The binder covers a mixed surface on a bacterial gamma-glutamylcyclotransferase AIG2-like domain-containing protein. The site includes a helix with small, nonpolar side chains, a second helical stretch with acidic residues at its start, and neighboring strands and loops bearing tyrosines and a histidine. All structures here are modeled, so every effect on binding is a prediction, not a measurement.

Target: MTAATVYLFSYGTLQDKAVQLANFGRELSGSADAMPGYEQSWVEITDPDVLATSGKTHHPILRPGSENSAPISGTVFQITPEELAAADSYEVSDYKRVSVVLQSGIEAWVYVSA

Starting binder: QLSEEEREAVKLQRRFLKRFKALKAKFKKKNGGKLSEDDEFELKEFFSEMKEAGKDYPEYFPGFILFMYRRFYQ

The predicted pose of the binder on its target:
Amino acid sequence: MTAATVYLFSYGTLQDKAVQLANFGRELSGSADAMPGYEQSWVEITDPDVLATSGKTHHPILRPGSENSAPISGTVFQITPEELAAADSYEVSDYKRVSVVLQSGIEAWVYVSA
Amino acid sequence: QLSEEEREAVKLQRRFLKRFKALKAKFKKKNGGKLSEDDEFELKEFFSEMKEAGKDYPEYFPGFILFMYRRFYQ
Repeated sequence: MTAATVYLFSYGTLQDKAVQLANFGRELSGSADAMPGYEQSWVEITDPDVLATSGKTHHPILRPGSENSAPISGTVFQITPEELAAADSYEVSDYKRVSVVLQSGIEAWVYVSA
Repeated sequence: QLSEEEREAVKLQRRFLKRFKALKAKFKKKNGGKLSEDDEFELKEFFSEMKEAGKDYPEYFPGFILFMYRRFYQ
């Protein structure tokens, strides 16, 4: 963890150990943080197998908010540039990757809807 | 270091990730990324397969299936 580090912020499923293992082959090291400038809303899950397996009825989406929007809670992870490239390669092309300054002052990458 | 169960679960998840990438690329080429009726059926089959395959790995698939779903419907 002492090599070159980039920061990746997650407000969703990348916070899950199983998802981290699938995407990165390891559990990530992270800390609680928050992202200003966005608003969260909820989208209904309609697929019966996803409903049954996930145990969730809705999932969050983010859209641009204002400076007065409440910060979105999540986790900031320290990853390598190589791992960031790998995350990009797992077909996050329907998301865009943007750089944000988190409430803590950390500059981090986050995937948002394109 | 991953346990044997973790290694097996990750191996299975990665097979689904590979199929996911192929499906997304195919759908993105079709209809400007808008899902047709046939595309939605194919996705339902995909998630059904994930549910069945994941029954042996209850700690690893609930979050993963949601992760995959969110990437199609956002």

The binder has 74 residues and three helices. Helix 1 lies along the target's Leu21 and Ala22 and reaches Tyr90, helix 2 meets Asp47, Asp49 and Val50, and helix 3 runs from Ala18 across to Tyr95. The starting design is the first lead, and each mutant is made from and compared with the current lead. Mutations always refer to the binder.

## Mutant 1: helix 1

K21R and K24G replace a lysine resting on the target's Tyr90 and another that grazes Glu91. Predicted binding is much weaker, and no reliable pose emerges. Glycine may loosen the helix, but its effect cannot be separated from the arginine's.

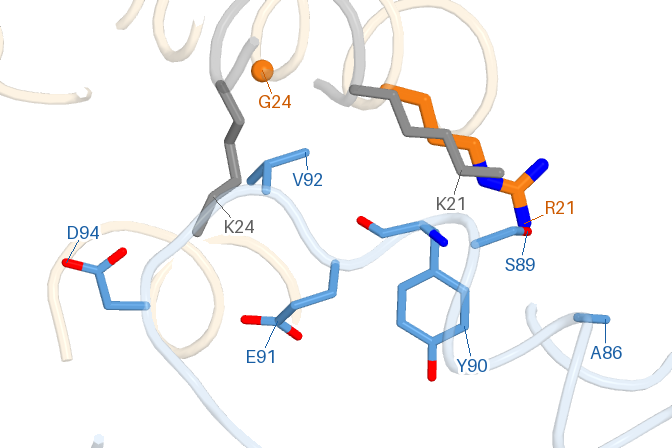
K21R and K24G near target Tyr90 and Glu91, with old side chains gray, new ones orange and target residues blue. These views use one predicted model apiece and draw its polar contacts as dashes; the text counts only contacts that most of the models share.

## Mutant 2: helices 1 and 3

This mutant combines R14W, P62L, F67S and Y69F. Arg14 hydrogen-bonds to the backbone of target Ala22, and Pro62 skims Thr53 and Ser54. Phe67 contacts Thr13, Leu14, Val19 and Asn23, while Tyr69 lies against Ile45, Asp47, Val50 and His59 and bonds to the Thr46 backbone.

The combination is computed to be highly unfavorable, with no trustworthy placement. Losing one ring and the other's hydroxyl plausibly contributes.

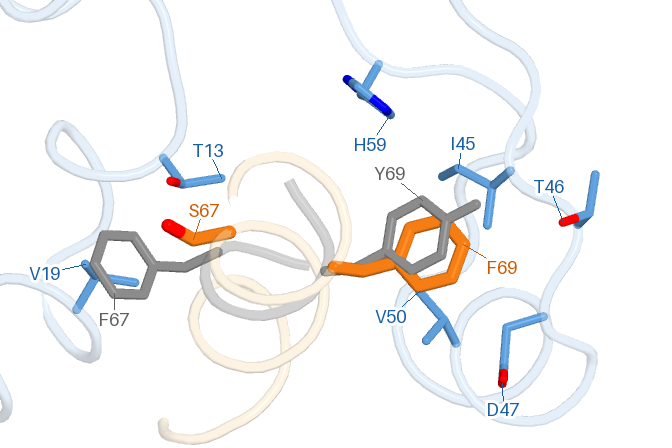
Y69F and F67S overlaid on the earlier pose, near target Val19, Thr46 and Val50.

## Mutant 3: early helix 1

E6F and V10L alter two residues touching the target's Leu21; Glu6 also forms a salt bridge with Lys17. The mutant is a poorer predicted binder, and its position is uncertain. Extra hydrophobic bulk may not repay the lost charge pair.

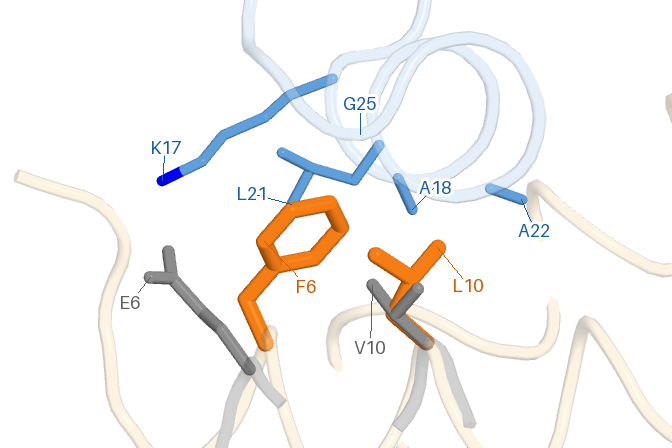
E6F and V10L overlaid on the earlier pose, beside target Lys17 and Leu21.

## Mutant 4: the chain ends and helix 1

L2A, E6Q and K21R change contacts with target Leu21, Lys17 and Tyr90. Q74Y replaces the terminal glutamine, which touches Ile61 and hydrogen-bonds to Tyr95. By the model, this mutant is far less likely to bind. No dependable pose is available to explain why, though glutamine cannot keep Glu6's salt bridge.

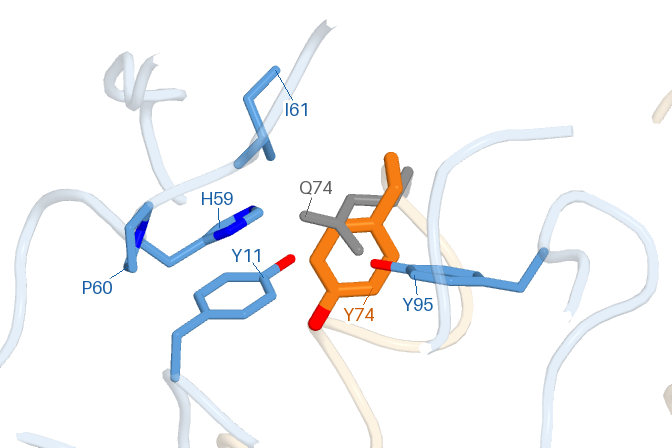
Q74Y near target Ile61 and Tyr95.

## Mutant 5: helix 1 and Phe67

R14A and L17E replace residues meeting target Ala22, K21G removes the side chain on Tyr90, and F67D replaces the ring against Leu14 and Val19. These are predicted to destabilize the complex severely, leaving no clear pose. Carboxylates are costly to bury against nonpolar groups, which may be part of the problem.

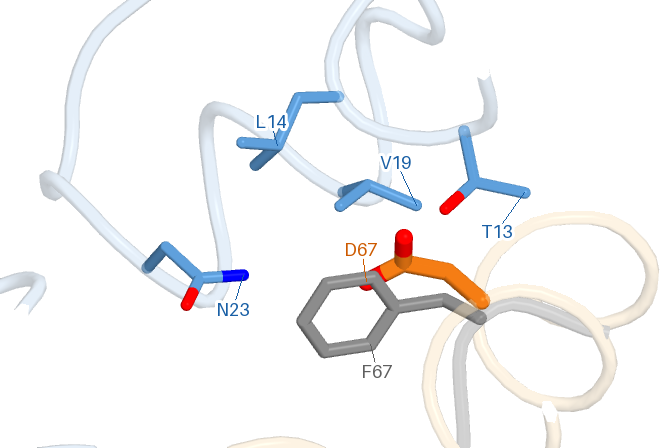
F67D overlaid on the earlier pose, among target Thr13, Leu14, Val19 and Asn23.

## Mutant 6: Lys21 and helix 3

K21L, E59F, L66G and Y69I come together. Lys21 rests on target Tyr90, Glu59 brushes Ala18, Leu66 contacts Thr13 and Lys56, and Tyr69 spans Ile45, Val50 and His59. Predicted binding is far weaker, and the model cannot settle on a placement. Glycine and isoleucine probably leave some of helix 3's contact surface unfilled.

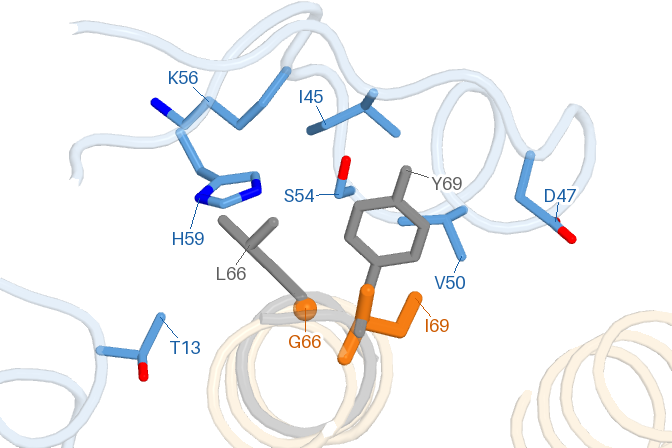
Y69I and L66G overlaid on the earlier pose, near target Thr13, Ile45, Val50 and Lys56.

## Mutant 7: Arg14 and Phe67

R14F replaces the hydrogen-bond donor to the target's Ala22 backbone, and F67L the ring on Val19 and its neighbors. The result is a much poorer predicted binder with no convincing pose. Phenylalanine cannot supply that bond, and leucine may fill the ring's space badly; either could matter.

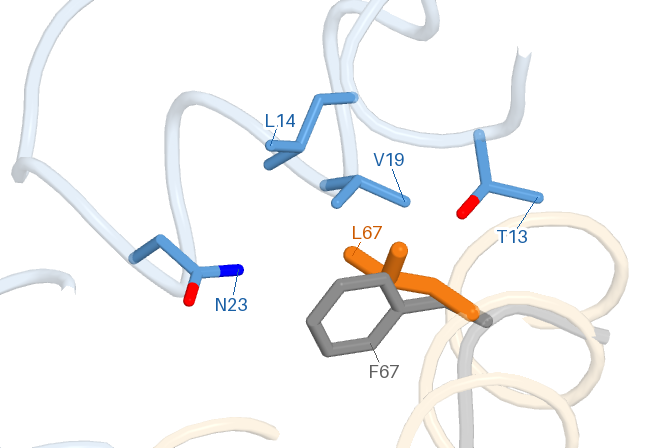
F67L overlaid on the earlier pose, facing target Leu14, Val19 and Asn23.

## Mutant 8: Lys44 and Leu66

K44W changes a lysine at the fringe of target Asp47 and Asp49, and L66N the leucine against Thr13 and Lys56. The pair is computed to be strongly unfavorable, and the pose is unresolved. Asparagine may be too polar here, and tryptophan removes a positive charge near the acids.

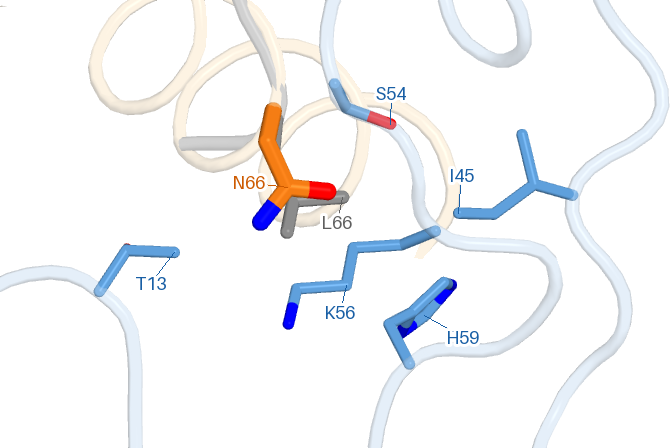
L66N overlaid on the earlier pose, near target Thr13 and Lys56.

## Mutant 9: all three helices

The mutations are Q13M, K51M, P62A and R71Q. Gln13 touches target Ala22, Lys51 pairs with Asp49, Pro62 skims Thr53 and Ser54, and Arg71 rests on Val92 and Tyr95. Predicted binding is essentially unchanged, so the lead stays.

Met13 now meets Ala18 and Val19, Met51 lies on Asp49 and Val50, Ala62 touches Ser54, and Gln71 hydrogen-bonds to Ser93. These gains may offset losses that include the salt bridge and the binder's Phe47 contacts.

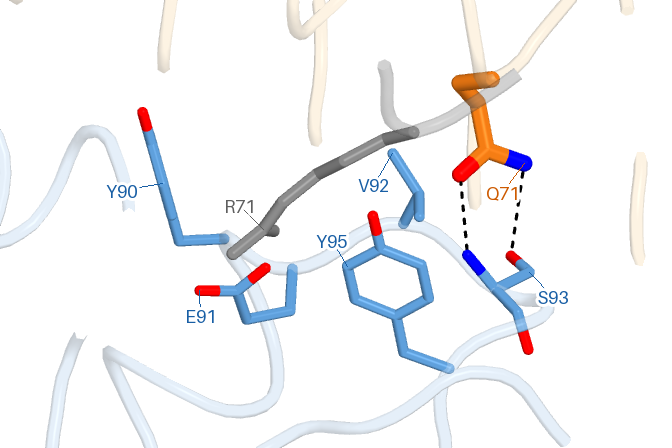
R71Q near target Val92, Ser93 and Tyr95.

## Mutant 10: helix 2

F47I and K51N replace the ring on target Asp47 and Val50 and the lysine paired with Asp49. The model makes this mutant much less likely to bind and gives no firm pose. Both replacements are shorter, so helix 2 may lose its reach to this patch.

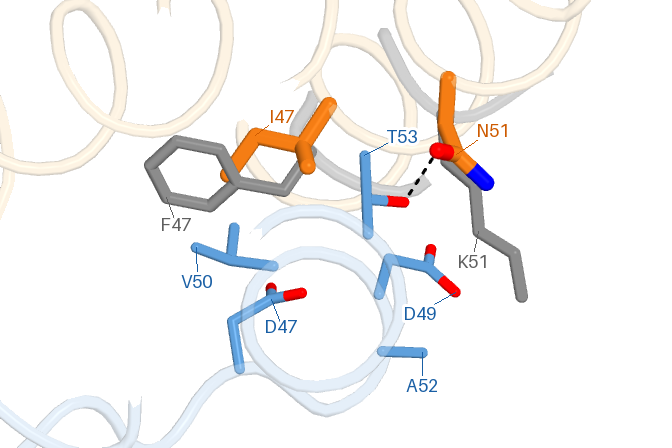
F47I and K51N opposite target Asp47, Asp49 and Val50.

## Mutant 11: Gln13

Q13M alone changes the glutamine against target Ala22. Predicted binding is stronger, and this mutant becomes the current lead. Met13 covers both Ala18 and Ala22, and the binder's Tyr69 gains a hydrogen bond to Thr46. A flexible, nonpolar side chain likely suits the alanine methyl groups better than an amide does.

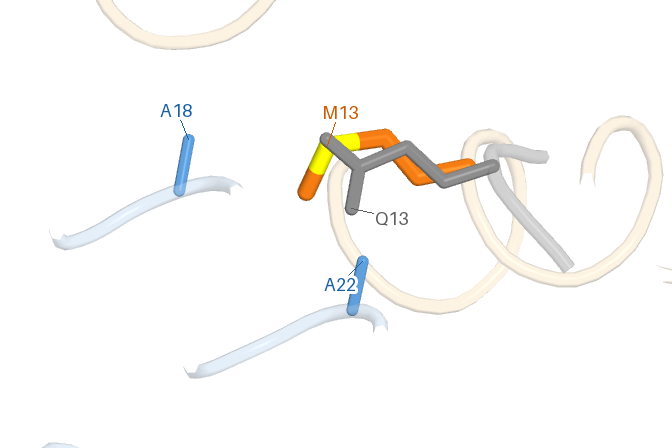
Q13M against target Ala18 and Ala22.

## Mutant 12: Phe20 and Ser48

F20M and S48H change residues that only graze target Tyr90 and Asp49, respectively. Together they are predicted to stabilize the complex, and both carry forward into the new lead.

Met20 remains peripheral, whereas His48 contacts and hydrogen-bonds to Asp49. The binder's Arg70 also gains a bond to Tyr95. Histidine's longer reach is an attractive explanation, although neither mutation is tested alone.

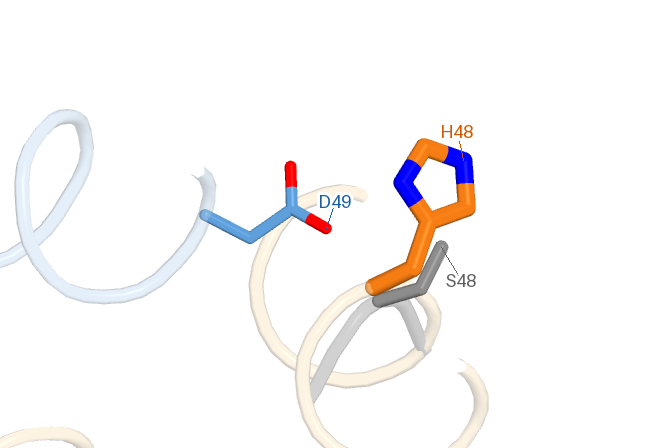
S48H beside target Asp49.

## Mutant 13: Phe67

F67Y adds a hydroxyl to a ring that, in the current lead, touches target Thr13, Val19 and Tyr90. The mutant is a far poorer predicted binder.

Tyr67 hydrogen-bonds to Asn23 but leaves Tyr90. Nearby, Ile65 loses target Ser54, Leu66 loses Ile45, and Arg70 loses its bond to His59. Accommodating the hydroxyl seems to disturb the seating of helix 3, at a cost the new bond does not cover.

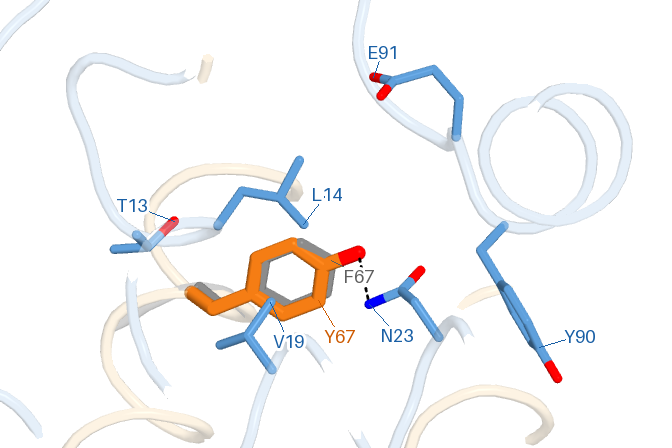
F67Y among target Thr13, Val19, Asn23 and Tyr90.

## Mutant 14: helices 1 and 3

L17F and K21L change residues on target Ala22 and Tyr90. I65F replaces the contact with Val50, Thr53 and Ser54, and R70E an arginine bonded to His59, Tyr95 and the Pro60 backbone. The set is computed to be very unfavorable.

Phe17 shifts to Tyr90, Leu21 on the binder makes only marginal contact, Phe65 trades Ser54 for Asp49, and Glu70 bonds to Thr13. The larger rings may fit poorly, but no single cause can be assigned.

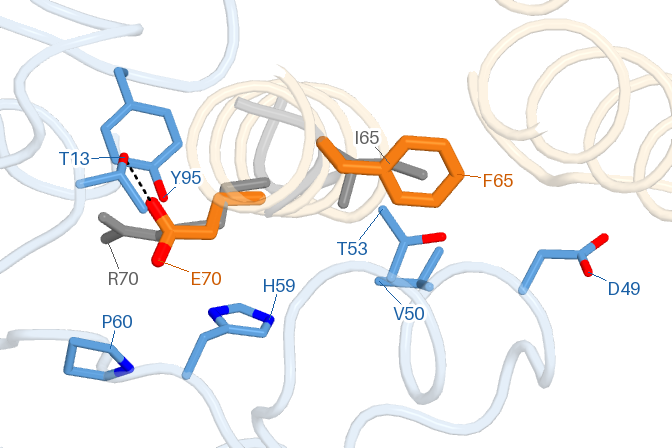
R70E and I65F near target Thr13, Val50, Thr53 and His59.

## Mutant 15: all three helices

R14Y, K44H, F47L and Y69F affect the bond to target Ala22, the light contact with Asp47 and Asp49, the ring on Val50, and the bond to the Thr46 backbone, respectively. Predicted binding is much weaker, without a credible pose. Lost backbone hydrogen bonds are one possible cause.

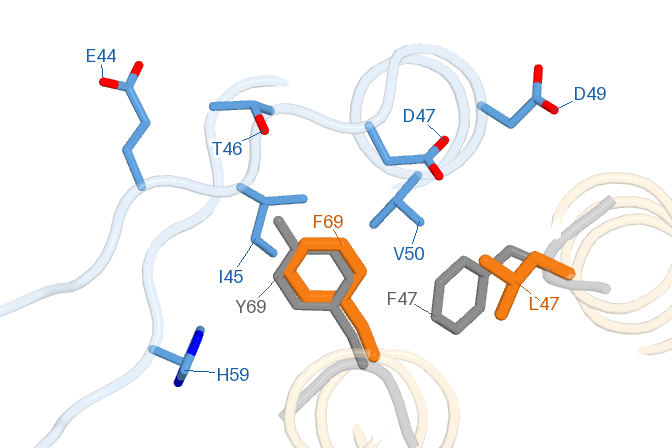
Y69F and F47L near target Thr46, Asp47 and Val50.

## Mutant 16: Pro62

P62A alone replaces the proline skimming target Thr53 and Ser54. The change is computed to be about neutral and is not kept. Alanine makes the same glancing contacts, suggesting that the proline ring adds little.

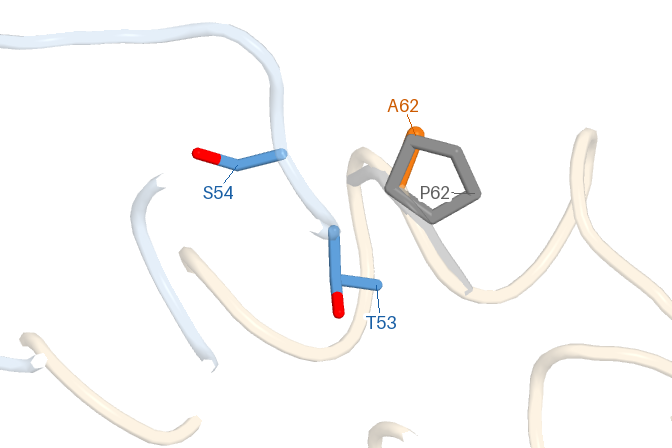
P62A beside target Thr53 and Ser54.

## Mutant 17: helices 1 and 3

This mutant carries V10T, K24R, P62A and G63S. Val10 rests on target Leu21, and Lys24 now pairs with Asp94. Pro62 skims Thr53 and Ser54, and Gly63 skims Asp16 and Val19. It is a better predicted binder and becomes the lead, with all four mutations.

Arg24 lies on Tyr90 and Val92 and hydrogen-bonds to the backbone of Ser89, Tyr90 and Glu91. Ser63 meets Asp16, while Thr10 and Ala62 make only light contact. A guanidinium group can engage several carbonyls at once, which may explain the gain, but K24R is not isolated.

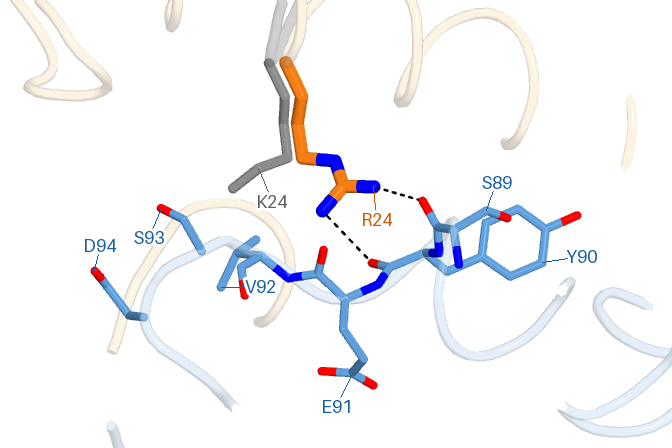
K24R near target Ser89, Tyr90, Glu91, Val92 and Asp94.

## Mutant 18: Arg70

R70E reverses the charge of a residue now bonded to target Tyr11 and Tyr95 and resting on His59. Predicted binding is about the same, and the lead is retained. Glu70 keeps the His59 contact and bonds to Thr13, which the binder's Phe67 also touches again. This exchange of partners may compensate, and it suggests that R70E alone does not explain mutant 14.

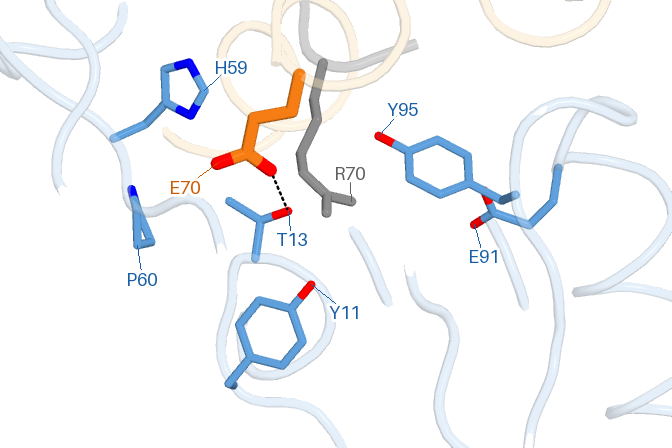
R70E among target Tyr11, Thr13, His59 and Tyr95.

## What the predictions favor

The best design is mutant 17, carrying V10T, Q13M, F20M, K24R, S48H, P62A and G63S. Its predicted binding is much stronger than the starting design's, and its interface is modeled with confidence.

Final binder: QLSEEEREATKLMRRFLKRMKALRAKFKKKNGGKLSEDDEFELKEFFHEMKEAGKDYPEYFASFILFMYRRFYQ

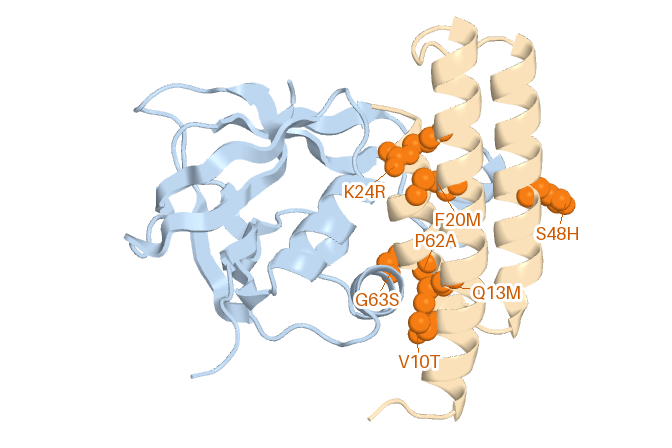
The final complex, with the target pale blue, the binder pale orange and side chains that differ from the start as orange spheres.

The predictions favor a largely nonpolar core on helix 3: Ile65 on target Val50, Leu66 on Thr13 and Ile45, Phe67 on Val19, and Tyr69 against Ile45 and His59 with a bond to the Thr46 backbone. On helix 1, methionine at position 13 suits the target's Ala18 and Ala22, the only gain traced to a single mutation.

Around that core, the favored design matches charges and offers hydrogen-bond donors. Glu6 pairs with target Lys17, His48 and Lys51 meet Asp49 beside Phe47 on Val50, and Arg14 and Arg24 reach the backbone around Ala22 and Tyr90. Position 62 accepts proline or alanine, and position 70 arginine or glutamate.

The clearest thing to avoid is replacing Phe67, where even an added hydroxyl greatly weakens predicted binding. Changes to Arg14, Lys21, Phe47, Leu66 or Tyr69 also appear only in much poorer predicted binders, though always alongside other mutations, so the case for keeping each is less direct.